Biochemist: The target is an anti-sigma factor antagonist from Streptosporangiaceae: MDPSSCTHPLWMVCRVTGEVDIATAHALREHLLTALDQPGHRILLDLSAVTFMDASGLDVLVFVKRMAVRRGGALRLLAPPAAICRLLTASGLLGHFAMSHELEAPEQTELILPAT

The starting antibody Fv, numbered sequentially along each chain, is: VH: EVQLQESGPSLVKPSQTLSLTCSVTGDPDNVYSYSWIRKFPGNKLEYMGYIDSDGNTKYHPSLKSRISITRDTSKNQYYLQLNSVTTEDTATYYCARGTLIYWGQGTSVTVSS VL: DIVLTQSPATLSVTPGDSVSLSCRASQSVSRFLHWYQQKSHESPRLLIKYATQLDSGIPSRFSGSGSGTDFTLSINSVETEDFGMYFCQQLHRSMYTFGGGTKLEIK

Folding the sequences together gives this model.
Amino acid sequence: MDPSSCTHPLWMVCRVTGEVDIATAHALREHLLTALDQPGHRILLDLSAVTFMDASGLDVLVFVKRMAVRRGGALRLLAPPAAICRLLTASGLLGHFAMSHELEAPEQTELILPAT
Amino acid sequence: EVQLQESGPSLVKPSQTLSLTCSVTGDPDNVYSYSWIRKFPGNKLEYMGYIDSDGNTKYHPSLKSRISITRDTSKNQYYLQLNSVTTEDTATYYCARGTLIYWGQGTSVTVSS
Amino acid sequence: DIVLTQSPATLSVTPGDSVSLSCRASQSVSRFLHWYQQKSHESPRLLIKYATQLDSGIPSRFSGSGSGTDFTLSINSVETEDFGMYFCQQLHRSMYTFGGGTKLEIK
């Protein structure tokens, strides 16, 4: 069994559902830090099922991006809903995050992060 | 290298305060949360609470009136205080990081007169 | 509080047997469940992250499955070093909880 052929894809996919606010932001941060501890330090954060995000959620995204870049990796947002894009725009952060609409790439792992 | 090491007294009298220290390495920027967990005689585990990288705490409701988790980031140390202990607080106490990937060795504490 | 119920409480097997350990949550925890092994006088050892992800250095005879409320830890061909306690832990909510454990012992 060759780990290099199956276990080191380009991105670890983390899917978030529901609401990201002060009640859930701690858990989200901890899960994303856990994902960053994996080799490559690259996260594809699927936001397509997020129903709400406030400033505490934005703080998590900024923090995780900073940690990823510091480790030589990256954070990429997948399919953020229009409400999140508006929040990023209003906060002056839209250009700070790389985004994708595509789910085609094979994923090393999928996490469904708590949001309720 | 990530290491966690608990220290403190092995024997505490009822009604006193239990004070434990967790010394950590492998978090040079102090970005992780740290938790305290205890294992009772009979192998039951209880999650006691955490302190996050911003200094915010959250405690198990059954302990909320007696527990305090604090830190000194300049020393890479995290502290547990448990007030007004009884024999029911006899347990092995662990600290752990983040989503509990890394654990200390544990320190055994007996509460007895 | 999310209650995790592990069954059976004790499982007696002969080395070489294959076994499955159950963990059931009182409400959905999605995939946010870790499995640990704990031997006498040791700290918990992480086996499986997020229901299915084998931790680095853990033998491939261990595997995890499930999501939502029903989770299984499987050990194919139990070895003598596998005897001990096994715990599940949910991390869906920030106040984590643990199952009551399953003791794997030699028959």

Structural biologist: All structures and binding effects here are computed, so experiments could tell a different story.

Biochemist: What do heavy-chain S33R, D52Y and R97N do?

Structural biologist: S33 hydrogen-bonds to target E30, D52 grazes target H26, and R97 forms a salt bridge with target D37. The mutant comes out far behind in the prediction, with no reliable placement. Losing the salt bridge while enlarging the other side chains may be responsible.

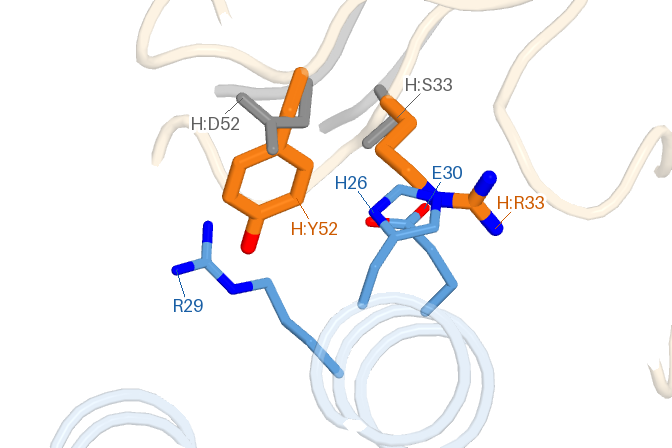
Heavy-chain S33R and D52Y overlaid on the earlier pose near target H26, R29 and E30, with old side chains gray, new ones orange and the target blue. Each close-up shows one of several predicted models, with close polar atoms joined by dashes; only those that persist from model to model count as bonds in the text.

Biochemist: And heavy-chain D54N and I101V with light-chain F32Q?

Structural biologist: D54 pairs with target R29, I101 contacts target T34, and F32 lies against target H31 and I112 through P114. The modelled interface improves, making this the working design. N54 loses the salt bridge, V101 only brushes T34, and Q32 retains H31 and I112. Heavy-chain V31 gains a backbone hydrogen bond to target R29, but the mostly reduced contacts leave the gain unexplained.

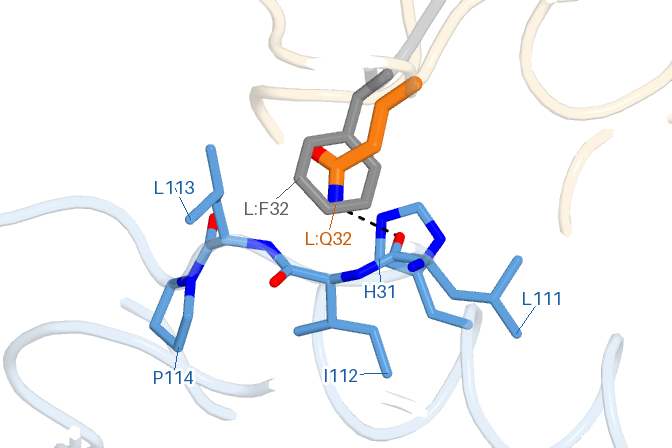
Light-chain F32Q beside target H31 and L111 through P114.

Biochemist: What about light-chain L91H, R93F and Y96L?

Structural biologist: L91 rests on target H31 and hydrogen-bonds to it through backbone; R93 and Y96 skim target A115 and E30. These mutations are predicted to weaken binding greatly, leaving the pose uncertain. Histidine may fit poorly where leucine sat.

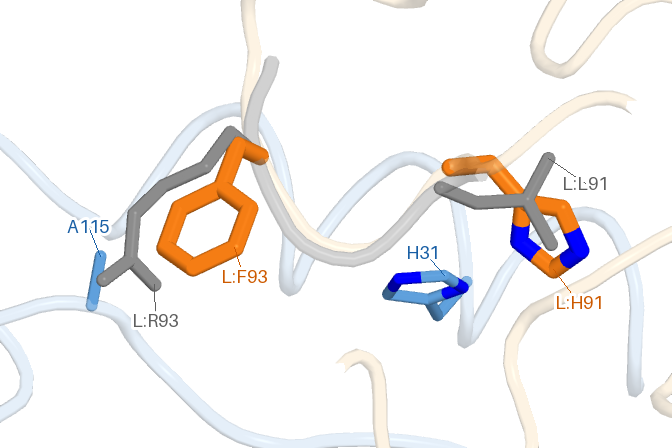
Light-chain L91H and R93F overlaid on the earlier pose near target H31 and A115.

Biochemist: Suppose we make heavy-chain V31N and S53A with light-chain R93S.

Structural biologist: V31 nestles against target F63 and M67, S53 hydrogen-bonds to target R29, and R93 is peripheral. The combination is computed to be unfavorable. N31 loses M67, A53 cannot make serine's bond, and heavy-chain Y32 loses its bond to target D37. A polar amide probably suits the greasy F63 and M67 patch less than valine.

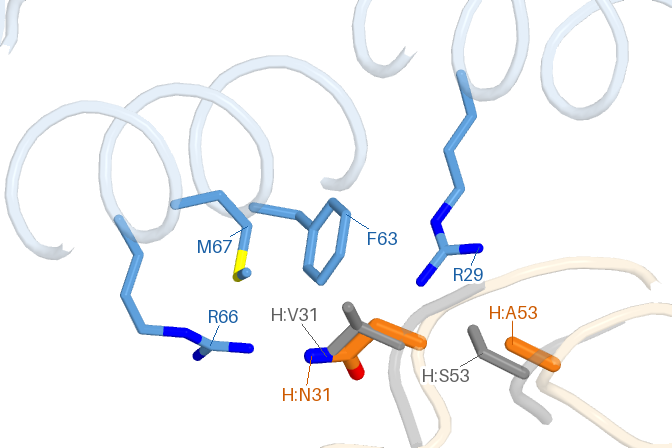
Heavy-chain V31N and S53A near target R29, F63 and M67.

Biochemist: How about heavy-chain T99I with light-chain S30G and Q32F?

Structural biologist: T99 touches target E30 and hydrogen-bonds to target T34, S30 has no lasting contact, and Q32 meets target H31 and I112. This is expected to be a weaker binder. I99 adds packing but lacks the hydroxyl, while F32 trades I112 for L113 through A115. Extra hydrophobic contact apparently does not guarantee improvement.

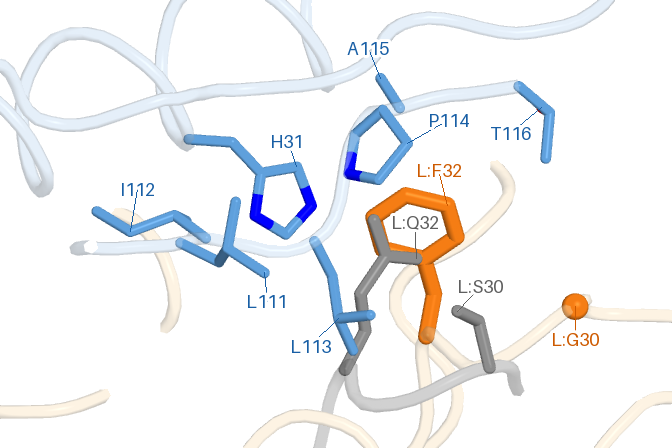
Light-chain Q32F and S30G near target H31 and L111 through T116.

Biochemist: What of heavy-chain V31D and T99L with light-chain H92Q?

Structural biologist: V31 covers the target's hydrophobic patch, T99 bonds to target T34, and H92 grazes target L113. The modelled interface deteriorates sharply, and no dependable pose emerges. Burying a charge against F63 and M67 is plausibly costly.

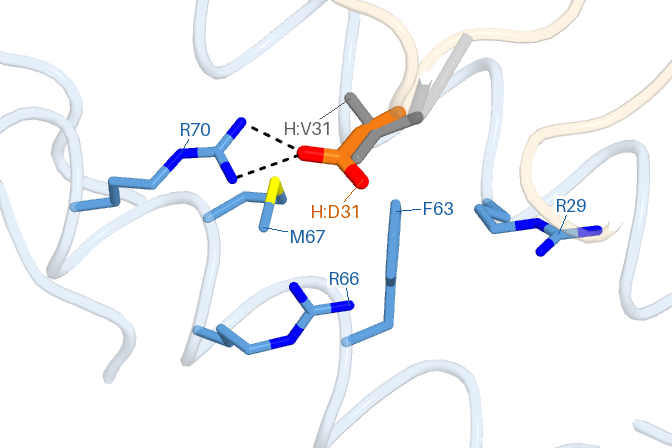
Heavy-chain V31D near target F63, M67 and R70.

Biochemist: Take heavy-chain Y32H and Y50F with light-chain L91F.

Structural biologist: Y32 leans on target L33 and hydrogen-bonds to target D37 and R71; Y50 and L91 contact target H26 and H31, respectively. In the prediction the mutant falls far behind, its placement unresolved. Histidine may be too short to replace tyrosine's bonds.

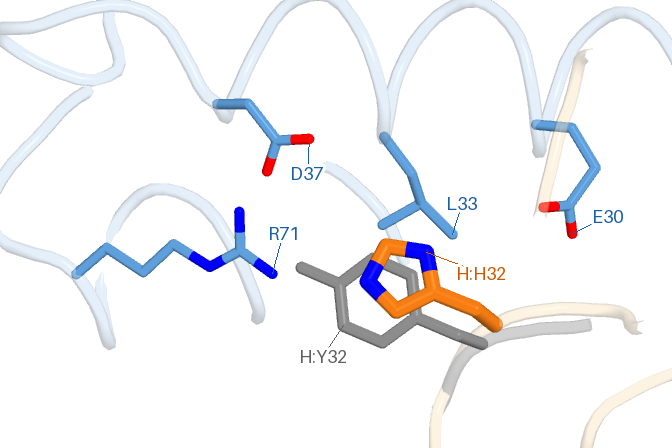
Heavy-chain Y32H near target L33, D37 and R71.

Biochemist: And heavy-chain Y32F with light-chain S94K and Y96F?

Structural biologist: Y32 links target D37 and R71, while S94 and Y96 brush target H26 and E30. A much weaker binder is expected, with no trustworthy pose. Phenylalanine keeps the ring, suggesting the hydroxyl matters, though the other mutations could contribute.

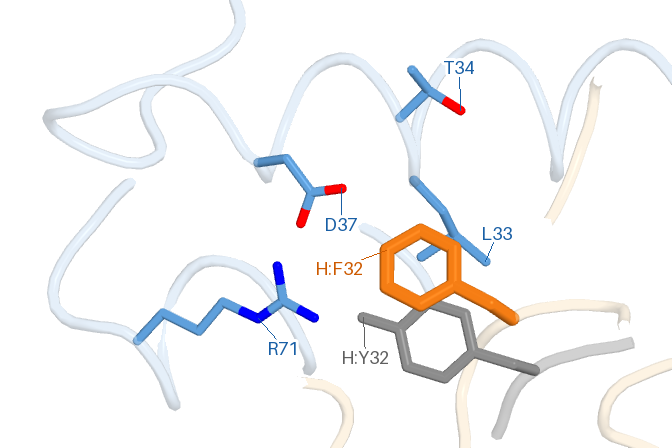
Heavy-chain Y32F near target L33, D37 and R71.

Biochemist: What happens with heavy-chain G98Q and T99I plus light-chain R31Y?

Structural biologist: G98 and R31 lightly touch target E30 and E110, and T99 bonds to target T34. The set is computed to be strongly unfavorable and cannot be placed confidently. Replacing glycine may crowd the loop against the target helix.

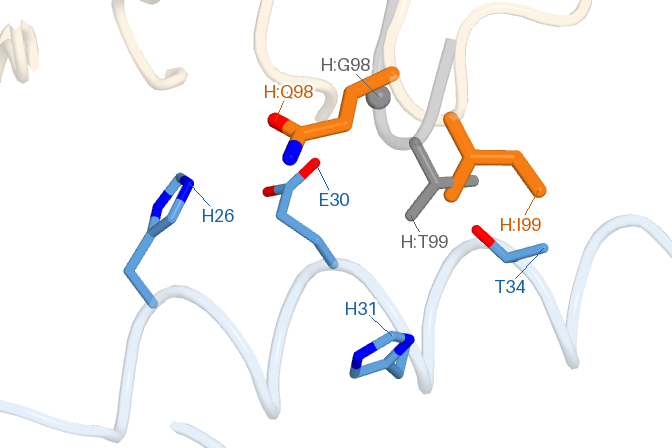
Heavy-chain G98Q and T99I overlaid on the earlier pose near target E30, H31 and T34.

Biochemist: Consider heavy-chain D52Q and K58F with light-chain Q32F.

Structural biologist: D52 skims target H26, K58 has no steady partner, and Q32 contacts target H31 and I112. Predicted binding weakens greatly, without a settled pose. These modest contacts do not explain so large a drop.

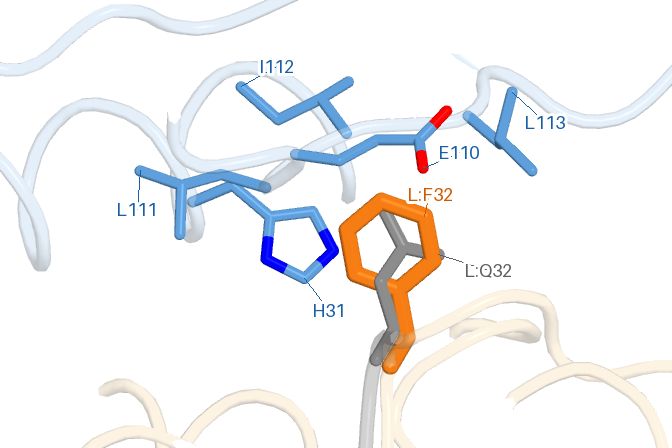
Light-chain Q32F overlaid on the earlier pose near target H31 and I112.

Biochemist: How do heavy-chain Y32A and S33M fare with light-chain Y50W?

Structural biologist: Y32 bonds to target D37 and R71, and S33 to target E30. Y50 hydrogen-bonds to target H31 and contacts T34 and L111. The modelled interface deteriorates severely, with no credible arrangement. Each mutation removes a hydroxyl, probably dismantling polar anchors on both chains.

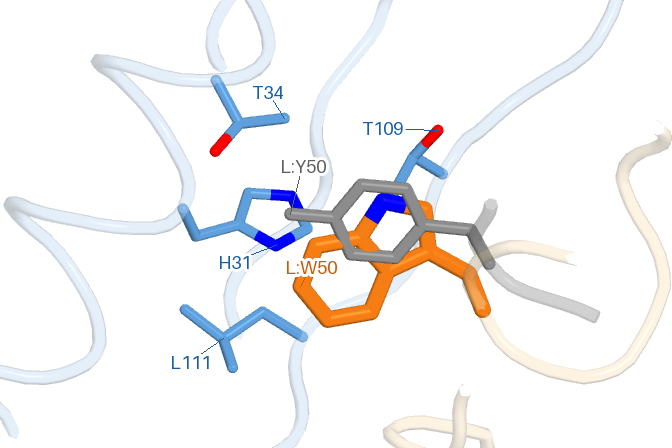
Light-chain Y50W near target H31, T34 and L111.

Biochemist: And heavy-chain T99L with light-chain Q32F and L91N?

Structural biologist: T99 bonds to target T34, while Q32 and L91 both meet target H31. The prediction puts this far behind and leaves its position doubtful. Changing both neighbors of H31 may spoil the local fit.

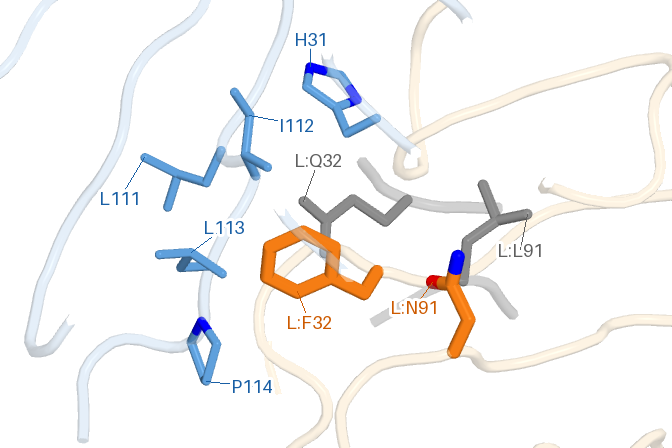
Light-chain Q32F and L91N near target H31 and I112.

Biochemist: What about heavy-chain Y50W, D52N and R97W?

Structural biologist: Y50 rests against target H26, D52 grazes it, and R97 pairs with target D37. The mutations are computed to be highly unfavorable, yielding no firm pose. Tryptophan, like asparagine earlier, cannot supply the charge that D37 seems to favor.

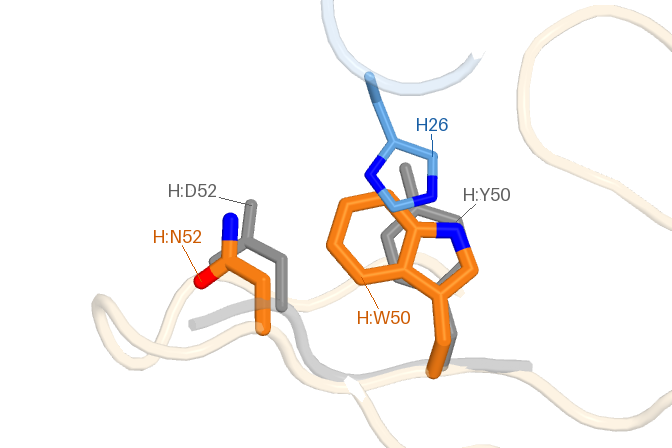
Heavy-chain Y50W and D52N overlaid on the earlier pose near target H26.

Biochemist: Suppose heavy-chain Y50N joins light-chain L91N and Y96W.

Structural biologist: Y50 and L91 cover target H26 and H31, and Y96 brushes target E30. Expected binding is far weaker, and the orientation is unclear. Small polar asparagines may pack poorly against those histidine rings.

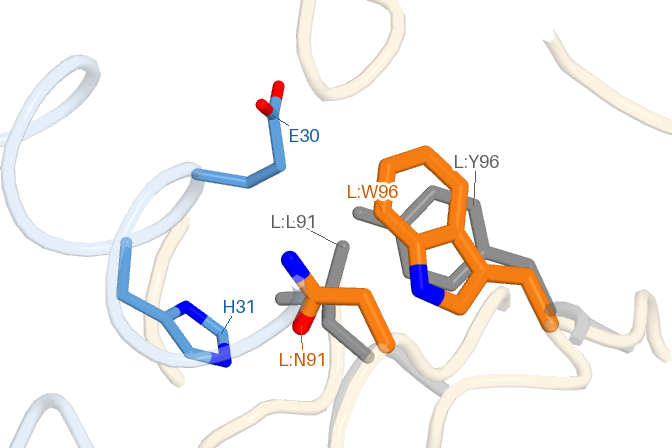
Light-chain L91N and Y96W overlaid on the earlier pose near target E30 and H31.

Biochemist: What do light-chain S30G, Y50L and S94I do?

Structural biologist: S30 lacks a regular partner, Y50 engages target H31, T34 and L111, and S94 skims target H26. This mutant trails badly in the prediction, with no convincing pose. Neither leucine nor the earlier tryptophan seems to reproduce tyrosine's combination of ring and hydroxyl.

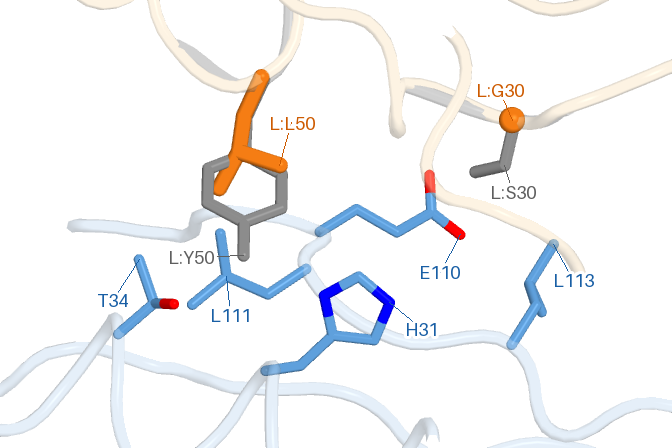
Light-chain Y50L and S30G overlaid on the earlier pose near target H31, T34 and L111.

Biochemist: And light-chain Q32L, L91Q and H92R?

Structural biologist: Q32 contacts target H31 and I112, L91 also meets H31, and H92 grazes target L113. The mutations are predicted to weaken binding. The pose shifts: L32 moves to target L113 and P114, Q91 hydrogen-bonds to H31, and R92 bonds to target T116's backbone. Heavy-chain V31 loses its bond to target R29, so the new bonds may come at a cost elsewhere.

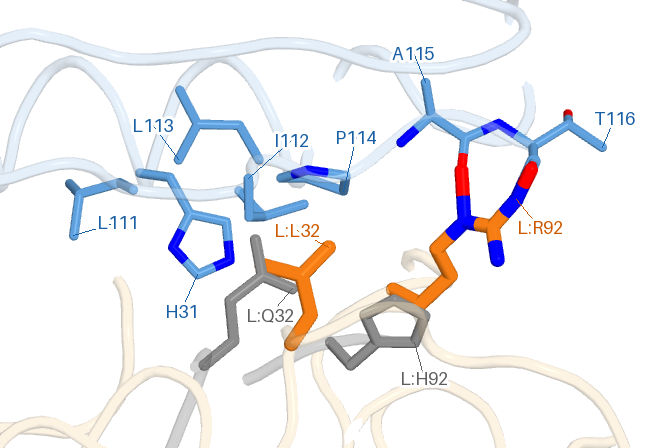
Light-chain Q32L and H92R near target H31 and L111 through T116.

Biochemist: How about heavy-chain D29I and T99I with light-chain Q32F?

Structural biologist: D29 forms a salt bridge with target R70, T99 bonds to target T34, and Q32 meets target H31 and I112. The modelled interface deteriorates greatly, and placement becomes unreliable. The other two mutations appeared earlier with a smaller penalty, so the lost salt bridge is a suspect, although that mutant also carried light-chain S30G.

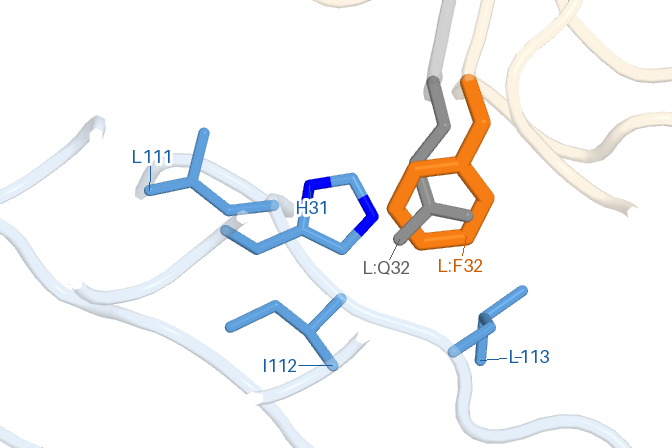
Light-chain Q32F overlaid on the earlier pose near target H31 and I112.

Biochemist: What of heavy-chain S53G and N56R with light-chain R31N?

Structural biologist: S53 hydrogen-bonds to target R29, N56 has no stable contact, and R31 brushes target E110. The mutant comes out ahead in the prediction and becomes the working design. N31 hydrogen-bonds to the backbone of target E110 and I112, and light-chain S30 also bonds to I112's backbone. Heavy-chain S33 and light-chain S94 gain bonds to target H26. G53 only skims R29, R56 remains unengaged, and heavy-chain T99 loses its T34 bond. Asparagine's short amide probably suits the strand's backbone, though its contribution is not isolated.

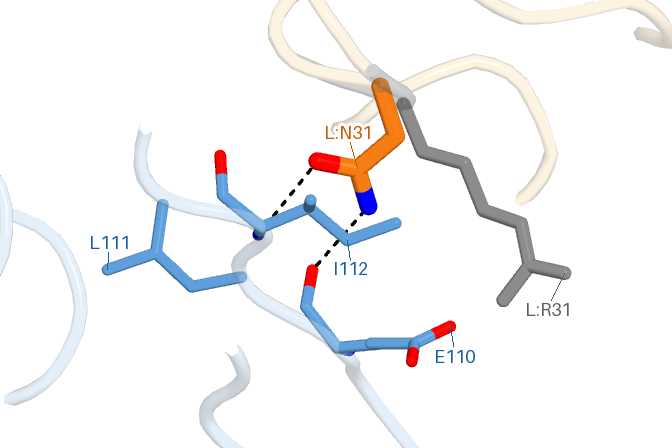
Light-chain R31N beside target E110, L111 and I112, with the old binder overlaid on the new pose.

Biochemist: Which design is best overall?

Structural biologist: That one, combining heavy-chain S53G, D54N, N56R and I101V with light-chain R31N and F32Q. It is predicted to bind far better than the start, with moderate confidence in the interface: VH: EVQLQESGPSLVKPSQTLSLTCSVTGDPDNVYSYSWIRKFPGNKLEYMGYIDGNGRTKYHPSLKSRISITRDTSKNQYYLQLNSVTTEDTATYYCARGTLVYWGQGTSVTVSS VL: DIVLTQSPATLSVTPGDSVSLSCRASQSVSNQLHWYQQKSHESPRLLIKYATQLDSGIPSRFSGSGSGTDFTLSINSVETEDFGMYFCQQLHRSMYTFGGGTKLEIK

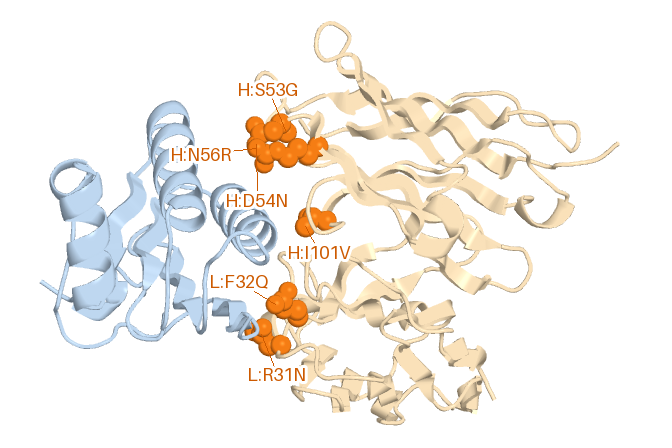
The final complex, with the target pale blue, the binder pale orange and mutated side chains as orange spheres.

Biochemist: What does this target want from a binder?

Structural biologist: On the heavy chain, the predictions favor acidic D29 against target R70, basic R97 against target D37, and hydrophobic V31 on target F63 and M67. They favor Y32 linking target D37 and R71, small polar S33 bonding to target H26 and E30, Y50 against H26, and T99 against E30.

On the light chain, they favor Y50 at target H31 and L111, S94 at target H26, and compact polar residues at 30 through 32 along the target strand's backbone, with Q53 bonding to target T109.

Mutations always came in groups, so individual preferences remain inferences. Still, the predictions argue against removing those two salt bridges, replacing the contacting tyrosines or light-chain L91, making heavy-chain 31 polar, or putting larger hydrophobic residues at heavy-chain 99 and light-chain 32.